# Side-chain swaps in a nanobody against an ABM domain-containing protein

The target, an ABM domain-containing protein: MINIVAKITPNAALFTECKGRLQQMLQPTLAEPGCIRFELYEDLDQQCLFLIEKFASQAALDEHYQQPYVKEVFAFYESALALPVEINKLHMI

The starting nanobody (each chain is numbered sequentially): EVQLVESGGGVVQPGRSLRLSCAASGFTISDHTMHWVRQAPGKGLEWIGNILPKGTTKYNPSLKSLVTISRDDSTNTLYLQMNSLRAEDTAIYYCARFVWLFNGEVYPGGSSWGKGTLVTVSS

Folding the sequences together gives this model.
Amino acid sequence: MINIVAKITPNAALFTECKGRLQQMLQPTLAEPGCIRFELYEDLDQQCLFLIEKFASQAALDEHYQQPYVKEVFAFYESALALPVEINKLHMI
Amino acid sequence: EVQLVESGGGVVQPGRSLRLSCAASGFTISDHTMHWVRQAPGKGLEWIGNILPKGTTKYNPSLKSLVTISRDDSTNTLYLQMNSLRAEDTAIYYCARFVWLFNGEVYPGGSSWGKGTLVTVSS
């Protein structure tokens, strides 16, 4: 089981577009056999987005990163983010 | 094609200053958030800071007082000014268009990274 919290901090002018692109990624990701949890949250005060993710294995997560819809989001990040993408791989306690 | 070429490294005495350059081609540098990162010998990559398309800068809190990032849009060039250099600033310095933080560790983004420029701080 792989648990991830991702923090995405877009440039302010691109927040709504970034949110929309991440929202469009939700359904295809949830359809992946190895995806157990994939939820998008926003923090309006800080203008950042959080993904709460759970995948069955590292192989399932690697397969997720190879999907064309994920690669499109990563390409968008190259011109849209104010901070590096923060990915935290976590253990449930 | 996208290319980033770092330059300006060399051997410098402790306490001195150094300005590094990153010449960009294949894209307009002011359309992107641009980052500086470094890798000390035997260590992982460390994020130094970035500059946004509008010119706003952000820095690693541990380096904030020692570095300044700037950009010359007319020459499509990114700069890193480093002051009061210390032996621990010895590293290969890279510029990049995209940076991951994975459990606090820096990873290269999807864009090509150049070969970097070596800064050696030594008496």

The structures here are computed, so read every effect on binding as a prediction rather than a measurement.

## Round 1: H32Y and F102I

The binder's His32, in CDR1, rests against target Ser79, and its Phe102, in CDR3, against target Ile87 and Lys89. True or false: H32Y with F102I would cost some binding.

False; predicted binding improves greatly, and this becomes the working design. Tyr32 lies against target Glu78, while the smaller Ile102 touches only target Ile87. The tyrosine ring may fit the target's helix better, though the two effects are not separated here.

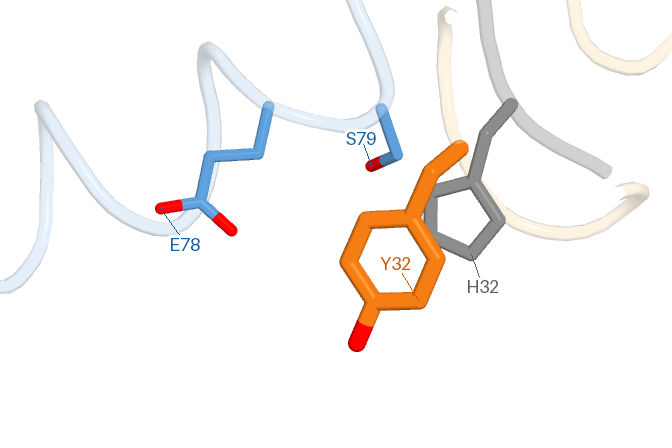
H32Y beside target Glu78 and Ser79, with the old side chain gray, the new one orange and target residues blue. These views use one predicted model apiece and draw its polar contacts as dashes; the description keeps to bonds found in a majority of the models.

## Round 2: N50T and R97Y

The binder's Asn50, in CDR2, hydrogen-bonds to the backbone of target Ala82, and its Arg97, in CDR3, forms a salt bridge with target Glu78. How would N50T with R97Y change the interaction?

The pair is predicted to weaken it and is dropped. Thr50 finds no steady partner, and Tyr97 touches the glutamate without balancing its charge. Either missing polar link could explain the decline.

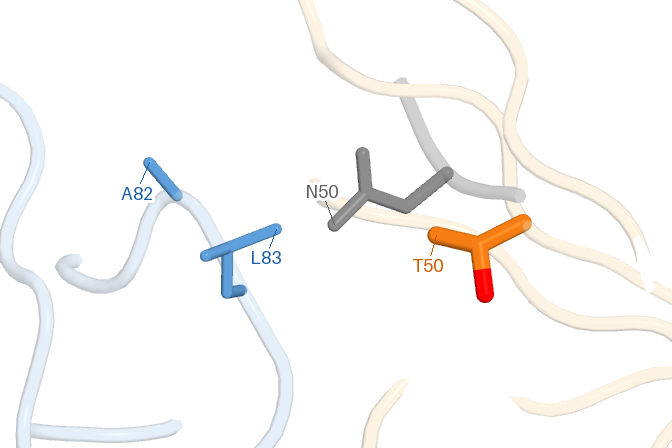
N50T near target Ala82 and Leu83.

## Round 3: F98Y

In CDR3, Phe98 nestles against target Tyr77, Glu78 and Val85. Could F98Y cost the binder some grip?

Yes, the modelled grip loosens, so Phe98 stays. Tyr98 keeps the first two contacts but loses target Val85, and binder Asn103 stops leaning on target Lys89. The added hydroxyl probably sits poorly in this largely nonpolar spot.

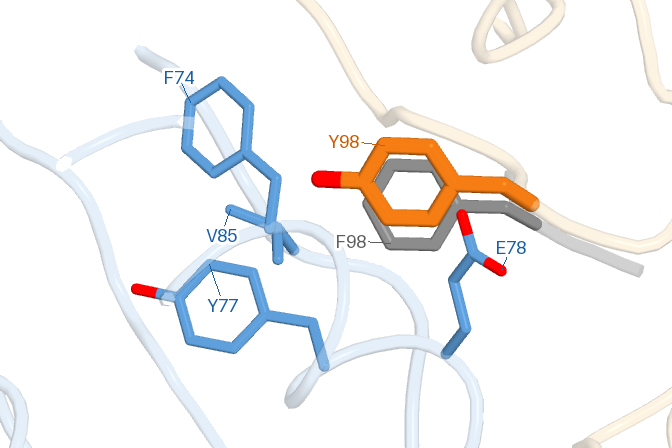
F98Y among target Phe74, Tyr77, Glu78 and Val85.

## Round 4: T33R and W100I

Thr33 in CDR1 hydrogen-bonds to the target backbone at Glu78 and Leu81, while Trp100 in CDR3 touches target Tyr65, Phe74 and Ile87. Would the T33R and W100I variant bind better or worse than the working design?

Far worse, by prediction, and neither swap is kept. Arg33 bonds to the backbone of target Ala82 instead, and Ile100 only grazes target Val85 and Ile87. Binder Ile102 reaches target Lys89, but binder Trp47, Asn50 and Leu52 lose contacts at target Pro84 and Ala82. The long arginine may unsettle the fit along that loop, though it is not tested alone.

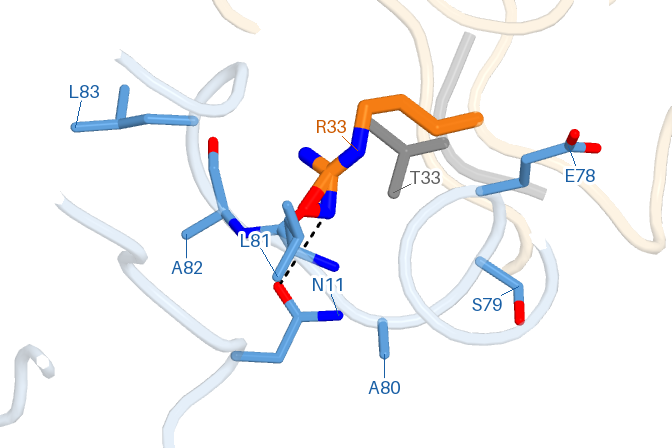
T33R with target Asn11 and the stretch from Glu78 to Leu83.

## Round 5: H35N and N103R

His35 in CDR1 touches target Pro84. Asn103 in CDR3 hydrogen-bonds to the target backbone at Ile87 and Lys89 and rests against that lysine. Is binding up, down or flat after H35N with N103R?

Sharply down in the prediction, so the working design stands. The variant cannot be placed reliably on the target, which leaves no contacts to explain the result.

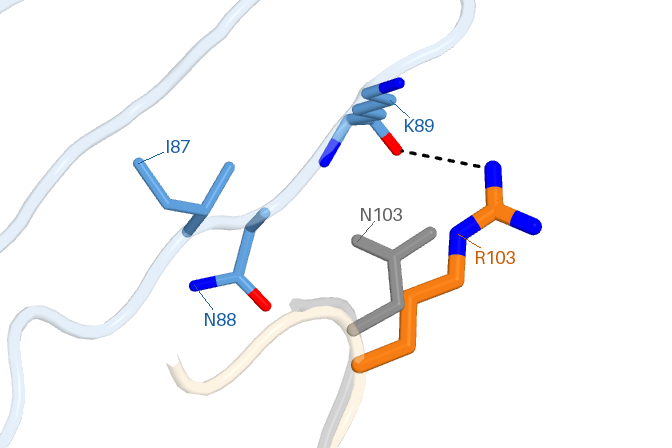
N103R with target Ile87, Asn88 and Lys89.

## Round 6: K54R and L101G

Lys54 in CDR2 has no lasting target contact. Leu101 in CDR3 covers target Pro84 and Glu86, and its backbone pairs with those of target Val85 and Ile87. True or false: K54R with L101G would cost some binding.

True, computed binding falls, and both swaps are discarded. Arg54 also lacks a partner, while Gly101 keeps the backbone bonds but has no side chain to pack. That loss, perhaps with glycine's extra flexibility, is the likelier cause.

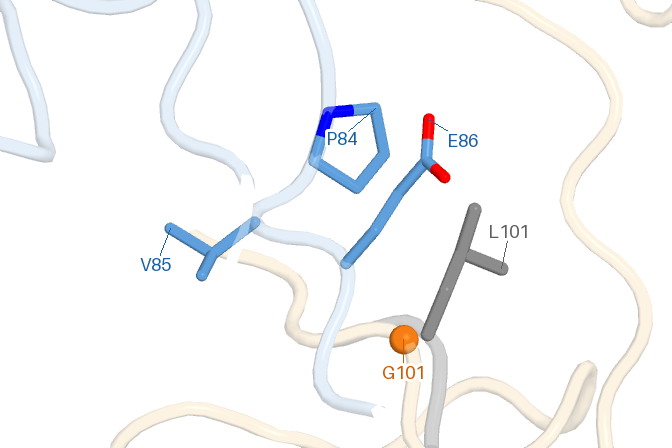
L101G beside target Pro84, Val85 and Glu86.

## Round 7: K58Y

Lys58 in CDR2 lies against target Leu83. How would K58Y change the interaction?

It is predicted to strengthen it, and Tyr58 joins the working design. The ring settles on target Ala82, and binder Pro53 now meets target Ser79. Binder Thr33, Leu52 and Phe98 give up contacts with target Leu81, Ala82 and Tyr77, respectively. Even so, a ring plausibly suits this nonpolar loop better than a flexible, charged lysine.

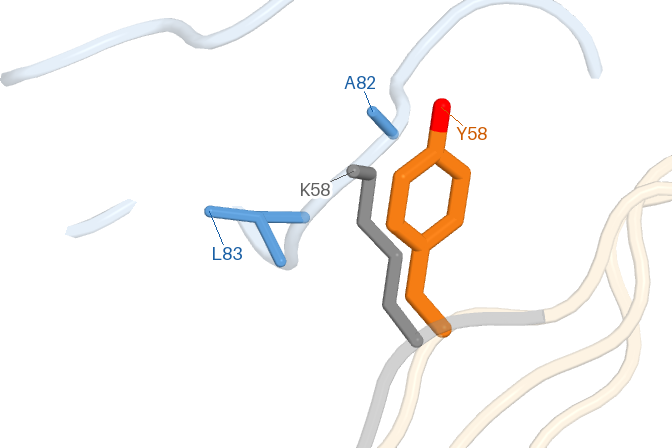
K58Y next to target Ala82 and Leu83.

## Round 8: Y32W and R97Y

Binder Tyr32 and Arg97 both hold target Glu78, one by packing and the other by a salt bridge. Could Y32W with R97Y cost the binder some grip?

Yes, the expected grip loosens greatly, and the pair is set aside. Trp32 still lies against the glutamate, but Tyr97 hardly reaches it, and packing shifts along CDR3. R97Y also features in round 2, which makes the lost salt bridge a reasonable suspect.

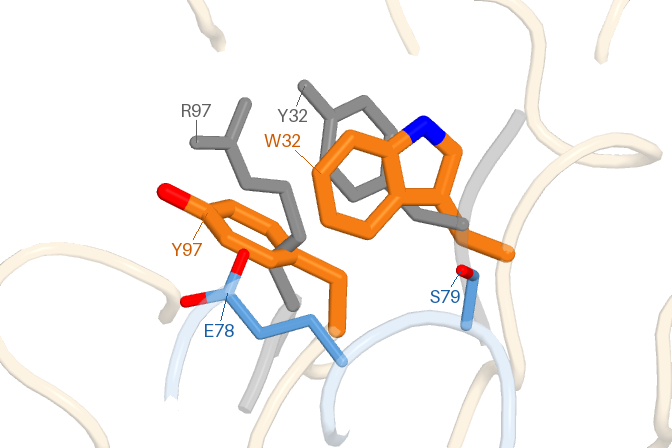
Y32W and R97Y around target Glu78 and Ser79.

## Round 9: T33N and F98L

Binder Thr33 shares a backbone hydrogen bond with target Glu78, and binder Phe98 now touches target Phe74 and Glu78. Would the T33N and F98L variant bind better or worse than the working design?

Worse, as modelled, so neither is carried forward. Asn33 keeps that bond, adds one to the backbone of target Leu81 and touches target Glu78 and Ser79. Leu98, however, loses target Phe74. Losing the aromatic ring may outweigh the asparagine's new contacts.

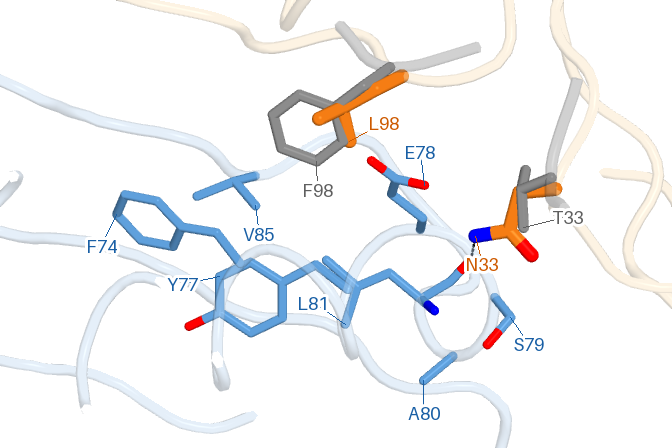
T33N and F98L with target Phe74, Tyr77 to Leu81, and Val85.

## Round 10: Y32H and N50T

Binder Tyr32 rests on target Glu78, and binder Asn50 bonds to the backbone of target Ala82. Up, down or flat: where does binding go after Y32H with N50T?

Predicted binding goes far down, and the working design is unchanged. His32 returns to target Ser79, Thr50 merely brushes target Ala82 and Pro84, and, among other shifts, the framework's Trp47 leaves target Leu83 and Pro84. The result fits a preference for both Tyr32 and Asn50 without separating them.

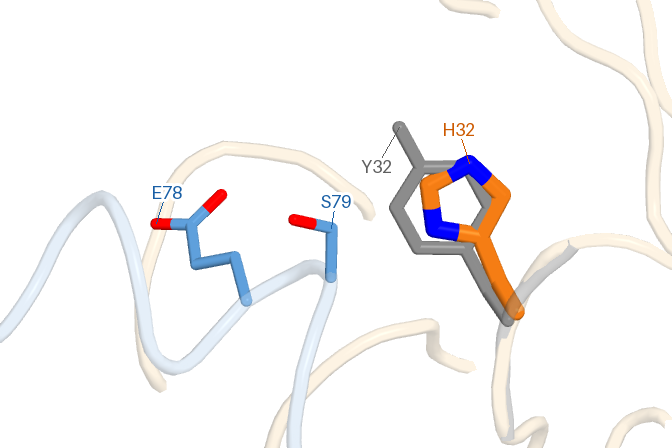
Y32H near target Glu78 and Ser79, with the old binder laid onto the new pose.

## Round 11: P53R and W100A

Pro53 in CDR2 touches target Ser79, while binder Trp100 spreads across target Tyr65, Phe74, Val85 and Ile87. True or false: P53R with W100A would cost some binding.

False; computed binding improves, and both swaps enter the working design. Arg53 touches target Ser79 and hydrogen-bonds to its backbone, while Ala100 only skims target Pro84 and Val85. Binder Leu52, Tyr58 and Phe98 pick up target Ala82, Leu83 and Tyr77, respectively. The new bond, the reduced bulk or both may help the binder settle.

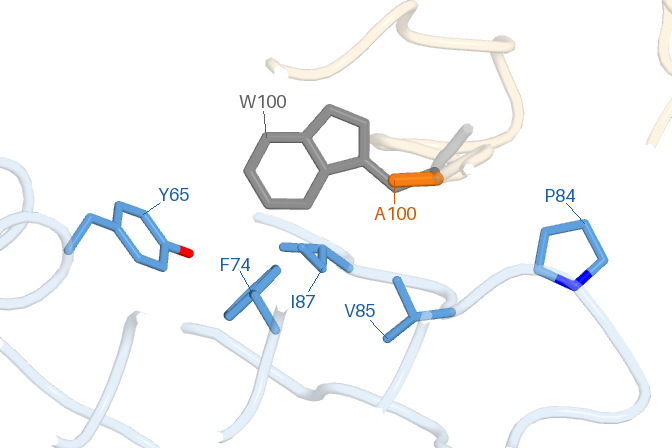
W100A with target Tyr65, Phe74, Pro84, Val85 and Ile87.

## Round 12: A100W

Binder Ala100 makes only glancing contact with target Pro84 and Val85. How would A100W change the interaction?

It is expected to weaken it, so alanine stays. Tryptophan regains target Tyr65, Phe74, Val85 and Ile87, yet this single swap shows that alanine is favored when Arg53 is present. The contacts do not explain why; fitting the large ring may carry a cost of its own.

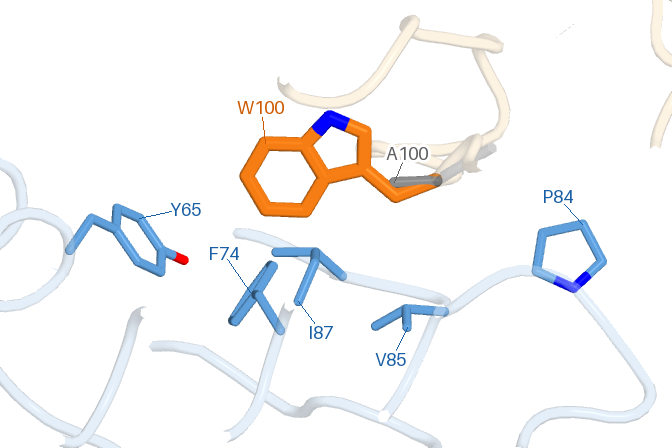
A100W facing target Tyr65, Phe74, Pro84, Val85 and Ile87.

## Round 13: Y32R and Y58W

Binder Tyr32 lies on target Glu78, and binder Tyr58 covers target Ala82 and Leu83. Could Y32R with Y58W cost some grip?

Yes, the predicted grip is much looser, and both tyrosines remain. Arg32 forms a salt bridge with target Glu78 and touches target Ser79, while Trp58 keeps only target Leu83. A second positive charge may add little where binder Arg97 already pairs with the glutamate, and either tyrosine's packing could be missed.

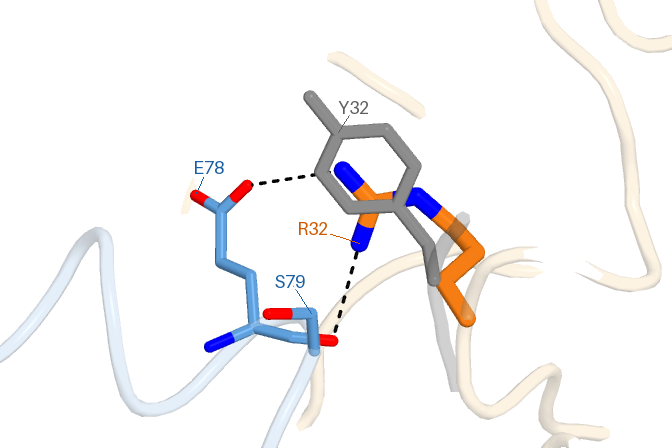
Y32R beside target Glu78 and Ser79.

## Round 14: D31N and L101W

Asp31 in CDR1 scarcely reaches target Ser79, and binder Leu101 sits over target Pro84 and Glu86. Would the D31N and L101W variant bind better or worse than the working design?

Neither; predicted binding is about the same, and the swaps are not adopted. Asn31 stays on the fringe. Trp101 reproduces leucine's packing and its backbone bonds to target Val85 and Ile87, suggesting room for a larger side chain but little reward.

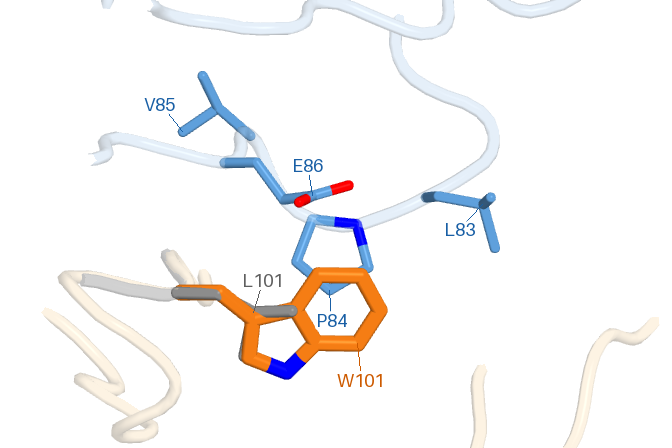
L101W along target Leu83 to Glu86.

## Round 15: N103Y and S111N

Binder Asn103 bonds to the target backbone at Ile87 and Lys89 and leans on the lysine, while Ser111 in CDR3 currently has no stable partner. Is binding up, down or flat after N103Y with S111N?

Steeply down, as computed, so both are dropped. Tyr103 keeps those contacts and adds a backbone hydrogen bond with target Asn88, and Asn111 stays unengaged. The contacts offer no explanation for the fall.

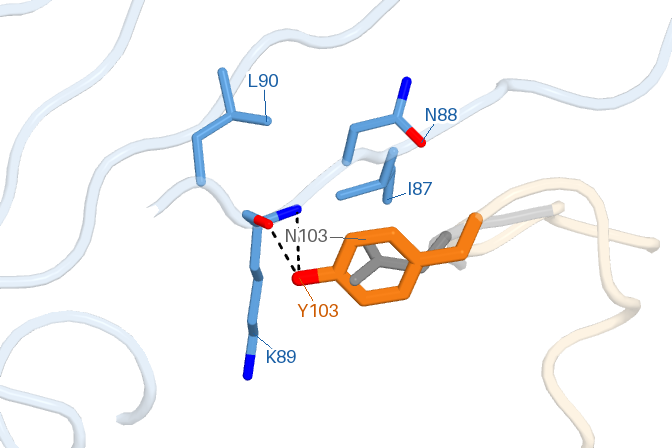
N103Y along target Ile87 to Leu90.

## Round 16: I102Y

Binder Ile102 now just grazes target Ile87. True or false: I102Y would cost some binding.

False; modelled binding holds about level, and the working design keeps Ile102. Tyr102 sits more fully on target Ile87, while binder Asn103 loses its packing against target Lys89. The two changes may cancel.

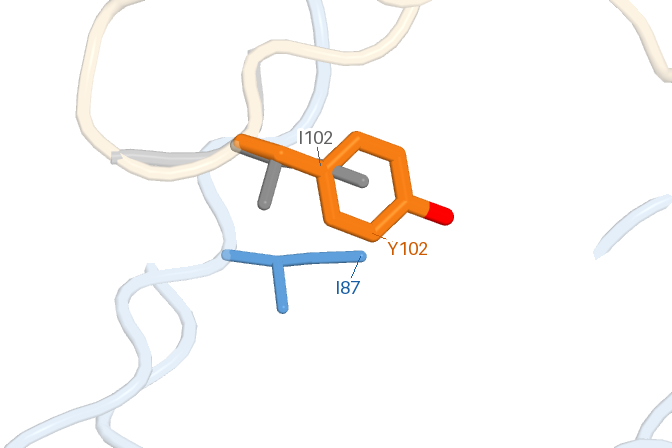
I102Y next to target Ile87.

## Round 17: R97A and N103D

Binder Arg97 pairs with the charge of target Glu78, and binder Asn103 holds the target strand at Ile87 and Lys89. How would R97A with N103D change the interaction?

The prediction is a much weaker interaction, and neither swap is kept. Ala97 hardly meets the glutamate. Asp103 retains both hydrogen bonds but no longer rests on the lysine, and forms no salt bridge with it. Losing Arg97's charge pairing probably contributes, although the aspartate may too.

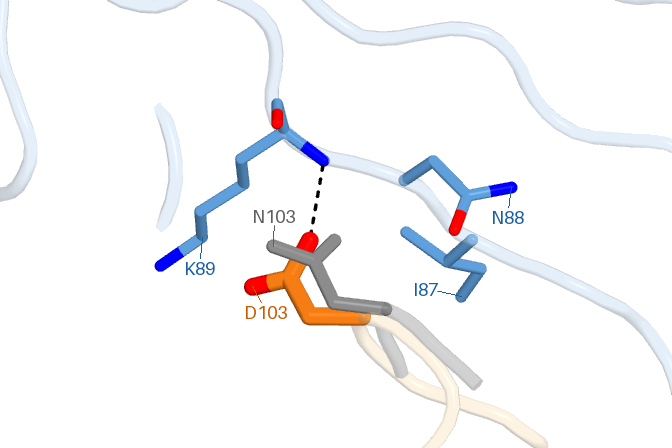
N103D beside target Ile87, Asn88 and Lys89.

## Round 18: F98L and N103G

Binder Phe98 contacts target Phe74, Tyr77, Glu78 and Val85, and binder Asn103 engages target Ile87 and Lys89. Could F98L with N103G cost the binder some grip?

Yes, the computed grip loosens greatly, so the working design stands. Leu98 reaches only target Glu78, and Gly103 keeps only the backbone bond to target Ile87. Trimming both side chains likely weakens two separate footholds.

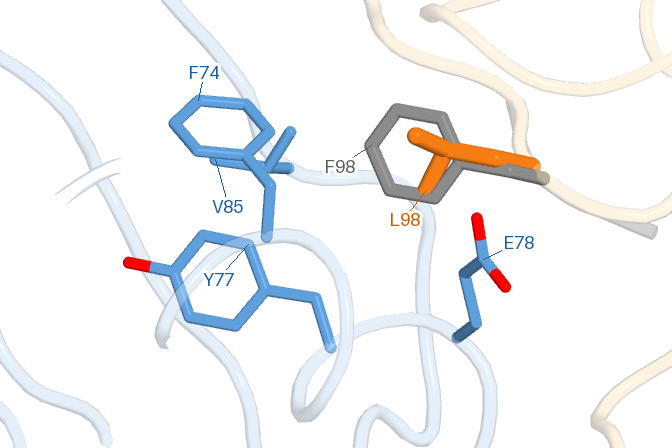
F98L among target Phe74, Tyr77, Glu78 and Val85.

## The best design and what this target wants

The best of the series is the round 11 design, which carries H32Y, P53R, K58Y, W100A and F102I. Its interface is confidently modelled, and it is predicted to bind far better than the start.

Its sequence: EVQLVESGGGVVQPGRSLRLSCAASGFTISDYTMHWVRQAPGKGLEWIGNILRKGTTYYNPSLKSLVTISRDDSTNTLYLQMNSLRAEDTAIYYCARFVALINGEVYPGGSSWGKGTLVTVSS

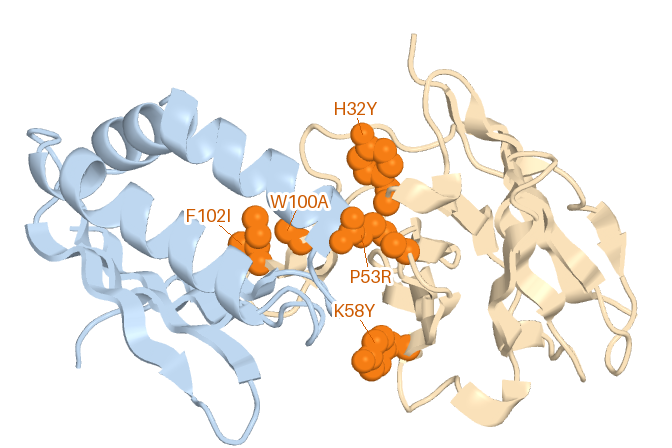
The final complex, with the target pale blue, the binder pale orange and side chains that differ from the start as orange spheres.

At the target's helix, the predictions favor surrounding Glu78 with a tyrosine at binder position 32 and a positively charged arginine at 97, although both are only ever changed alongside another residue. Binder position 98 is best served by phenylalanine, whose plain ring reaches the nearby hydrophobic side chains.

From target Ser79 to Pro84, they favor hydrogen bonds to the target backbone from binder Thr33, Asn50 and Arg53, again on the evidence of paired swaps. Binder Trp47, Leu52 and Tyr58 supply packing, and tyrosine outperforms lysine at 58 as a single change.

Along the target's strand, they favor backbone pairing through binder positions 101 and 103, with leucine or tryptophan at 101 and asparagine at 103. Position 102 accepts isoleucine or tyrosine, while 100 does better with alanine than tryptophan alongside Arg53.

The predictions argue against removing the binder's charge at 97, adding a hydroxyl or dropping the ring at 98, and placing glycine at 101 or 103. They also caution against choosing a side chain just because it touches more of the target.